Nanobody variants against a Burkholderiales DUF4936 protein

The target is a DUF4936 domain-containing protein from Burkholderiales.

Target sequence: MRELFIYYRAKAGDAEALSAAVLAAQALLQSAWPGLQARLLRRPDSRDEHHTWMETYAFAPHGIDDTLARQIEAQLAAVLAPWIVGPRHCEGFVPCAS

Starting nanobody, numbered sequentially along the chain: EVQLVESGGGVVQPGGSLRLSCAASGFTSGRGVTYWYRQAAGIERELIASINIDGKQHYVDSVKGRFTISRDNSENTMYLQMNSLRAEDTGLYYCAALATTSERNSTYALYWGQGTLVTVSS

Predicted starting complex, target first:
């Protein structure tokens, strides 16, 4: 069951606007894909006046396939374009135990 | 109250062009980031373009090179110029904006217009 972890940096001053935009986009994805789990996290501390952000996605029972992964990446990249500094890093992981 | 009103939708032939407008009012504070979304029948809304306060633009691949988002600096109006329209571009087009309200400890929210219909058919 592949899960996606997507991380990037953005200016600390943009934190409230960024989170509002991402949460709204995640809600739209969840409407299109019922059962999709989505979270937005950031490190509590800033470095050089920037935060590191993490989006996580999981989809039971079969995980996130390549089609859903591409839709997630395309929509969130477009939403985040006004704020991100540098690249979005997308990595897939599988749970080892529960 | 933040209000967004779209206009300029209509019926056009494939290969044709349309220019959509999004008039904004009631902003108390915001980041100046606006988006265009579209919704085809039976599908949830999808983002197609964005523009920030500095004029930085972003487009999804399906519209890149055919659509141009812009903003009129003299008005609170955003535009979407749509060229080389295809049947798959048919749908409701919504503008959206990030804004805050002034009445309380407000946070940013994404505000939506009512949508304008674009139909591309031969």
């Amino acid at each position: 069951m592949r899960e996606l972890f997507i991380y990037y940096r953005a200016k600390a001053g943009d934190a409230e606007a960024l989170s509002a935009a991402v949460l709204a986009a995640q809600a739209l994805l969840q409407s299109a894909w019922p059962g999709l789990q989505a979270r937005l996290l950031r490190r509590p501390d800033s470095r050089d006046e920037h935060h590191t952000w993490m989006e996580t996605y999981a989809f039971a029972p079969h995980g996130i396939d390549d089609t859903l992964a591409r839709q997630i990446e395309a929509q969130l990249a477009a939403v985040l374009a006004p704020w991100i500094v540098g690249p979005r890093h997308c990595e897939g992981f599988v749970p080892c135990a529960s | 109250e933040v209000q967004l009103v779209e206009s300029g939708g209509g019926v056009v032939q494939p290969g044709g062009s349309l220019r959509l407008s999004c008039a904004a009012s009631g902003f108390t504070s915001g980041r100046g980031v606006t988006y265009w979304y579209r919704q085809a029948a039976g599908i949830e809304r999808e983002l197609i373009a964005s523009i920030n306060i500095d004029g930085k633009q972003h487009y999804v691949d399906s519209v890149k090179g055919r659509f141009t988002i812009s903003r009129d600096n003299s008005e609170n109006t955003m535009y979407l110029q749509m060229n080389s329209l295809r049947a798959e571009d048919t749908g409701l087009y919504y503008c959206a904006a990030l804004a805050t309200t002034s009445e309380r400890n407000s946070t940013y929210a994404l505000y939506w217009g009512q949508g304008t219909l674009v139909t591309v058919s031969s």

Every structure and outcome here is computed, not measured in an experiment.

Trial 1. Q: How should the S50L, L110Y variant rank in binding against the template (the best design so far, here the starting nanobody)? A: Below it, by prediction, so the template stays. Binder S50 in CDR2 grazes target A78 and P82, while L110 in CDR3 rests on target A24. The variant has no reliable docked position. Larger side chains may crowd these spots, but the effects of the two mutations cannot be separated.

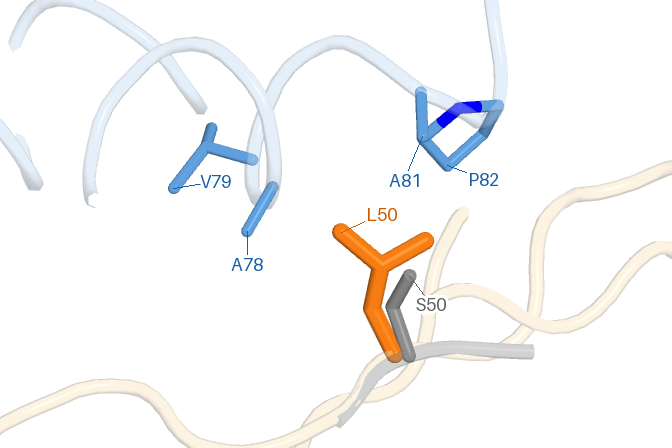
S50L laid onto the earlier design's pose beside target A78, V79, A81 and P82, with the old side chain gray, the new one orange and target residues blue. Throughout, dashed lines are the polar contacts of just the one model drawn; the text follows the consensus of the predictions, so the two can differ.

Trial 2. Q: How does the V33N variant compare with the template in affinity? A: It is predicted to fall far short and is dropped. Binder V33 in CDR1 lies against target P82 and W83, and with asparagine the binding position becomes uncertain. A polar amide probably suits the surroundings of these rings less well than a hydrocarbon side chain does.

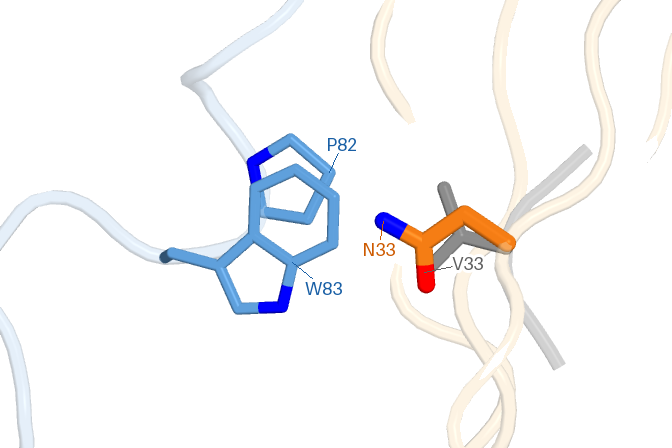
V33N with target P82 and W83.

Trial 3. Q: Is H58A likely to harm binding? A: No, it is predicted to help, and it enters the template. Binder H58 in CDR2 presses against target A78 and A81, which alanine only brushes. Elsewhere, binder S50 gains a hydrogen bond to the backbone of target A78, and binder E44 and R45 come to rest on target L28. Removing the ring may let the nanobody settle more snugly.

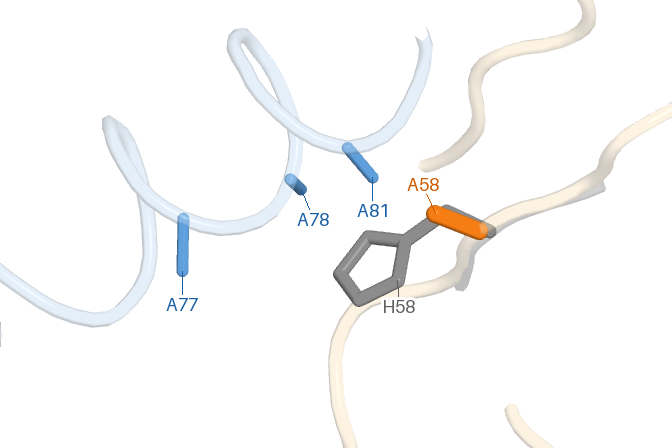
H58A with target A77, A78 and A81.

Trial 4. Q: Where should Y59S rank against the template? A: About level in predicted binding, so Y59 stays. Neither tyrosine nor serine at this CDR2 position keeps a contact with the target, which may be why losing the aromatic ring matters so little.

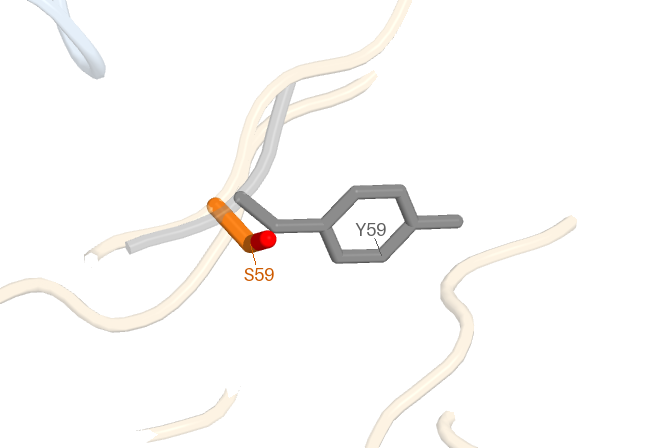
Y59S, with no target residue near enough to draw.

Trial 5. Q: How does the affinity of the T107R variant compare with the template's? A: The variant is predicted to outperform the template and replaces it. Binder T107 in CDR3 has no lasting contact, whereas arginine just reaches target E16. Attraction between opposite charges is a plausible reason, though no salt bridge appears.

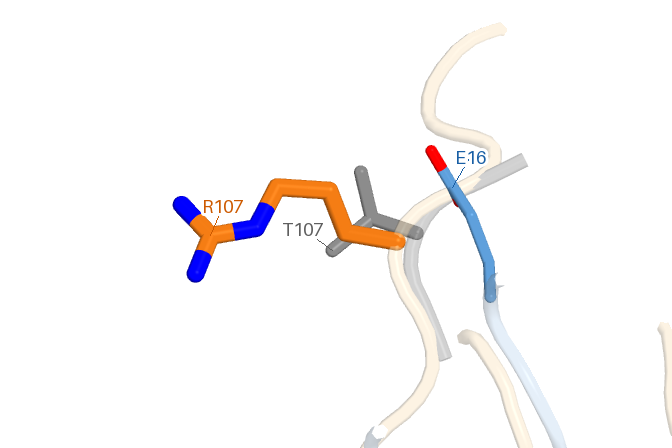
T107R with target E16.

Trial 6. Q: Is L98T likely to be harmful to binding? A: No, it is predicted to be neutral, and L98 stays. This CDR3 leucine sits against target A20, A21 and W83. Threonine gives up the two alanines, meets target A17 and keeps W83, suggesting that a smaller side chain suffices if it still reaches the tryptophan.

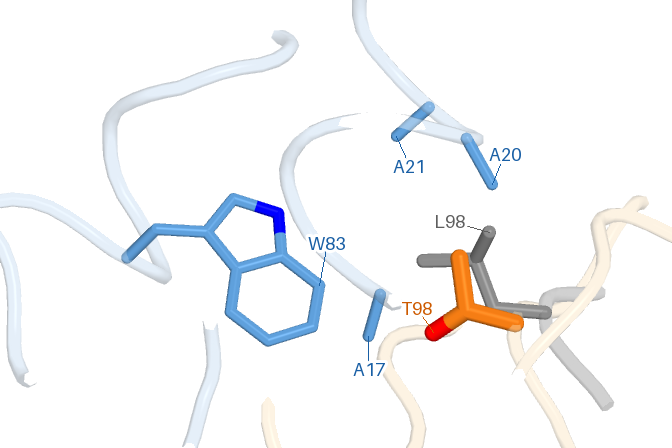
L98T with target A17, A20, A21 and W83.

Trial 7. Q: How should the R31K, R107A variant be ranked against the template? A: Below it in predicted binding, so the pair is dropped. Binder R31 in CDR1 forms a salt bridge with target D14 and leans on W83. Lysine keeps both, adding contact with target A17 and a hydrogen bond to the G13 backbone. Binder A107 loses the light touch on target E16. Given trial 5, removing that positive charge is the likelier cause, although this trial does not isolate it.

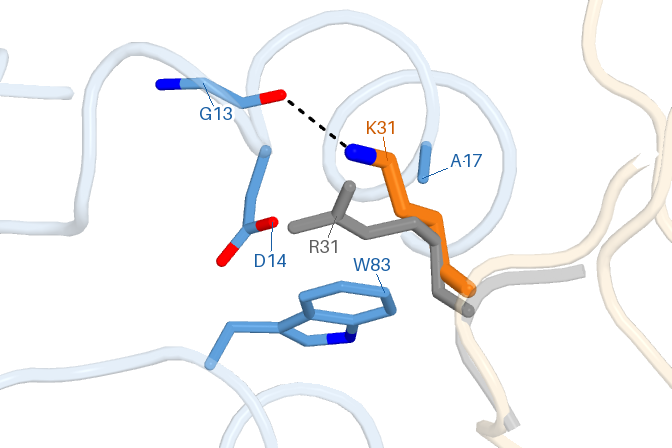
R31K with target G13, D14, A17 and W83.

Trial 8. Q: How does S50F compare with the template in affinity? A: It falls far short in the prediction, and S50 stays. The binder's serine hydrogen-bonds to the backbone of target A78 and nestles against P82. With phenylalanine, no dependable arrangement of the complex emerges. The ring cannot supply the hydroxyl's hydrogen bond and is probably too bulky for a spot so near the target backbone.

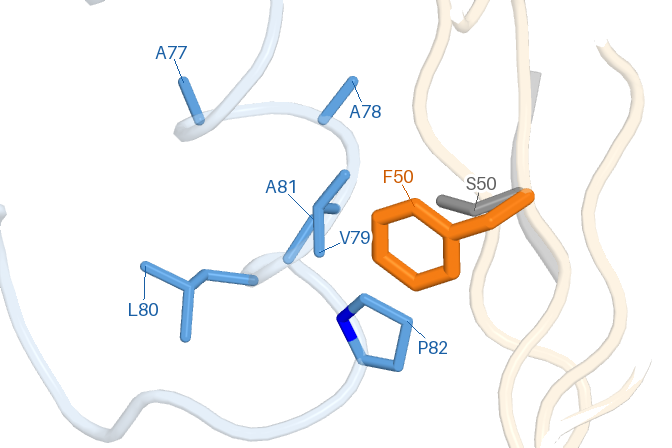
S50F laid onto the earlier design's pose, with target residues A77 through P82.

Trial 9. Q: Are V33L and D54E together likely to harm binding? A: No, the pair is predicted to be beneficial, and both join the template. Binder V33 touches target P82 and W83, yet L33 has no persistent contact, nor does either acid at CDR2 position 54. The contacts do not explain the gain, and neither mutation can take the credit alone. Beside trial 2, the result hints that nonpolar character at position 33 matters more than direct contact.

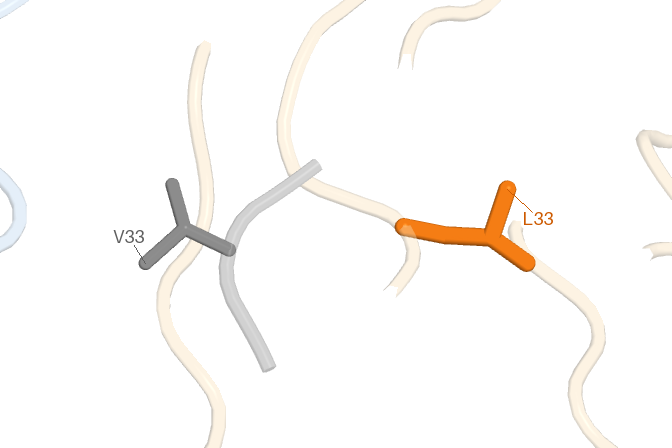
V33L, with the old binder laid onto the new pose and no target residue near enough to draw.

Trial 10. Q: Where should the R31K, S106G variant rank against the template? A: Above it in predicted binding, so both mutations are carried forward. Binder K31 preserves the salt bridge to target D14 and the contact with A17, loses the hydrogen bond to the G13 backbone, and picks up W83. CDR3 position 106 skims target E16 as either serine or glycine. Glycine may relax the loop, but the share of each mutation is unknown. Lysine's success in this pairing supports suspecting R107A in trial 7.

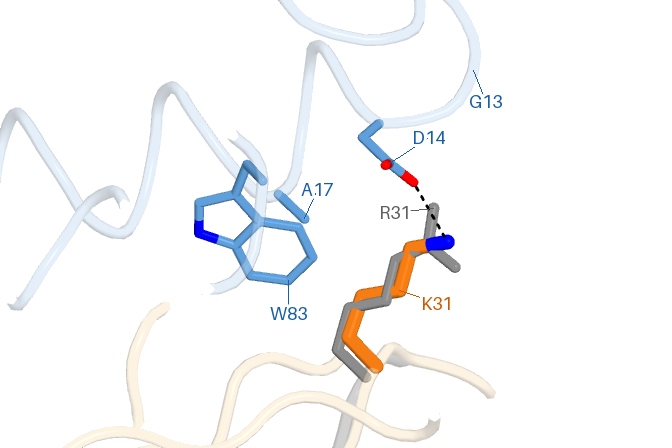
R31K with target G13, D14, A17 and W83.

Trial 11. Q: How does the K31T variant compare with the template in affinity? A: It is expected to fall far short, so K31 stays. Threonine loses the salt bridge to target D14 and the packing against A17 and W83, and binder E44 also parts from target A32. Short and uncharged, threonine apparently replaces neither lysine's positive tip nor its long hydrocarbon stem.

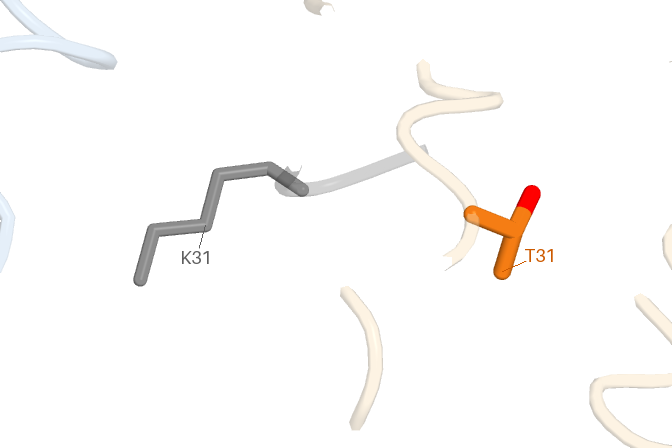
K31T, with the old binder laid onto the new pose and no target residue near enough to draw.

Trial 12. Q: Is combining K31F with Y35H likely to harm binding? A: Yes, severe harm is predicted, and both are dropped. In the template, K31 pairs with target D14, while Y35 in CDR1 lies against target A21 and V79 and hydrogen-bonds to W83 and the V79 backbone. The variant cannot be placed reliably. Phenylalanine has no charge, and histidine may be too short to reproduce tyrosine's bonds, so either or both could be responsible.

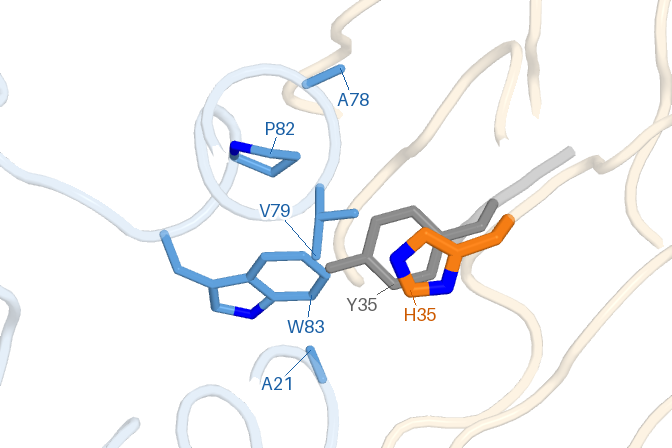
Y35H with target A21, A78, V79, P82 and W83.

Trial 13. Q: How should L98V be ranked against the template? A: Level with it in predicted binding, so the template is unchanged. Binder L98 now touches target A17, A20, A21 and W83. Valine retains A17 and W83, and binder Y35 gains contact with target P82. As with threonine, reaching A20 and A21 from here seems dispensable.

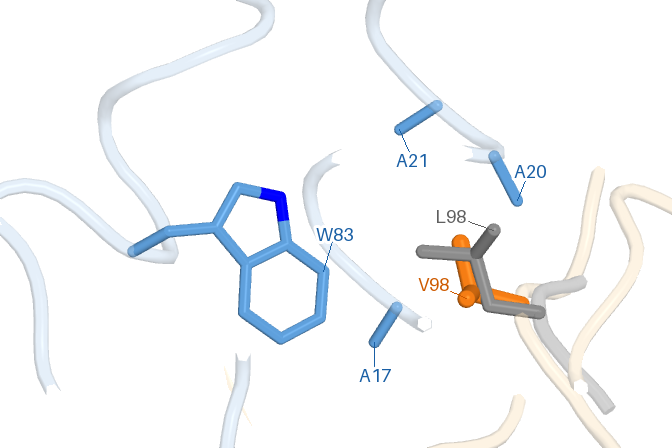
L98V with target A17, A20, A21 and W83.

Trial 14. Q: How does the Y35M, S50M variant compare with the template in affinity? A: It is predicted to fall far short and is set aside. Binder Y35 hydrogen-bonds to target V79 and W83, and binder S50 to target A78. Methionine offers a hydroxyl at neither position and adds bulk at 50. Lost bonds and crowding are plausible causes, but the variant has no trustworthy docked structure to check them against.

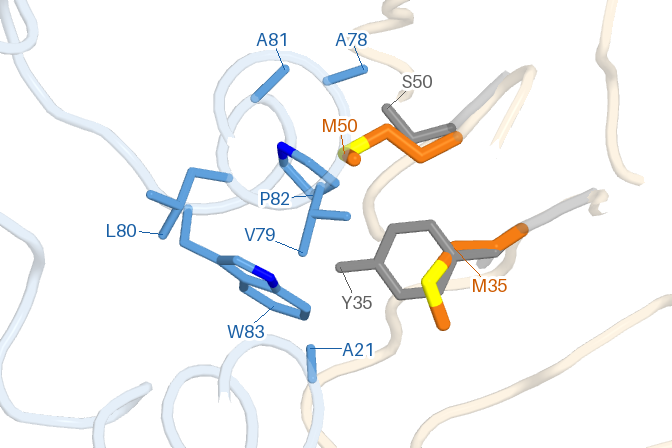
S50M and Y35M laid onto the earlier design's pose, with target A21 and A78 through W83.

Trial 15. Q: Are I51V and L98V together likely to harm binding? A: No, the predicted effect is neutral, and neither is adopted. Binder position 51 in CDR2 only grazes target P82 with either side chain. V98 again keeps target A17 and W83 while releasing A20 and A21, and binder Y35 again gains target P82. Since L98V alone is neutral, I51V appears to change little.

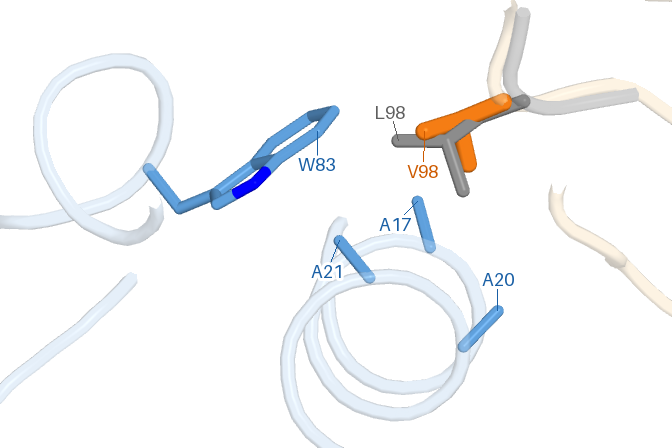
L98V with target A17, A20, A21 and W83.

Trial 16. Q: Where should the S50A, Y108I variant rank against the template? A: Far below it in predicted binding, so the template stands. Binder A50 loses serine's hydrogen bond to target A78 and its contact with P82. In CDR3, Y108 rests on target E16 and A17, but I108 lies against target L29 and Q75, its backbone hydrogen-bonding to Q75. Binder T34, E44 and W112 lose target P82, A32 and L28, respectively. This suggests that the whole nanobody shifts, though neither mutation can be singled out.

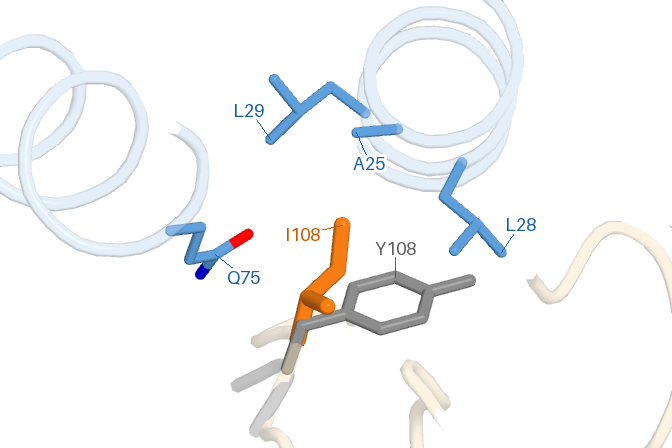
Y108I, with the old binder laid onto the new pose, beside target A25, L28, L29 and Q75.

The best design overall is the template from trial 10. It carries R31K, V33L, D54E, H58A, S106G and T107R, has a confidently modelled interface, and is predicted to bind far better than the start.

Final sequence: EVQLVESGGGVVQPGGSLRLSCAASGFTSGKGLTYWYRQAAGIERELIASINIEGKQAYVDSVKGRFTISRDNSENTMYLQMNSLRAEDTGLYYCAALATTSERNGRYALYWGQGTLVTVSS

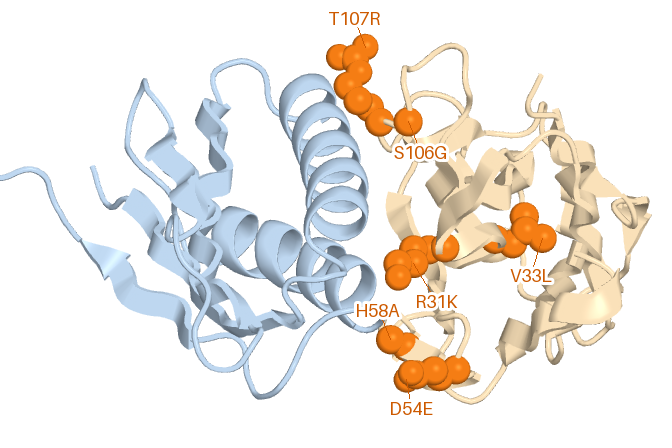
The whole final complex, with the target pale blue, the binder pale orange and side chains that differ from the start as orange spheres.

The predictions favor a binder that covers the target's alanine-rich helices with nonpolar side chains and hydrogen-bonds to the backbone from target A78 to P82. Binder Y35, S50, N52 and K56 supply those bonds, and a small hydroxyl-bearing side chain looks best at 50. On the framework, Y37, R45 and W112 gather around target L28, and L47 covers target A78 and V79, though these positions are never varied. In CDR3, Y108 and L110 lie along the helix spanning target E16 to A24, while position 98 reaches target W83 and does about equally well as leucine, valine or threonine.

They also favor long, positive side chains at binder positions 31 and 107, facing target D14 and E16, along with a small residue at 58 and a nonpolar one at 33. They disfavor bulk at 50, asparagine at 33 and a short, uncharged residue at 31. Replacing Y35, Y108 or L110 also looks risky, although that evidence comes only from paired mutations.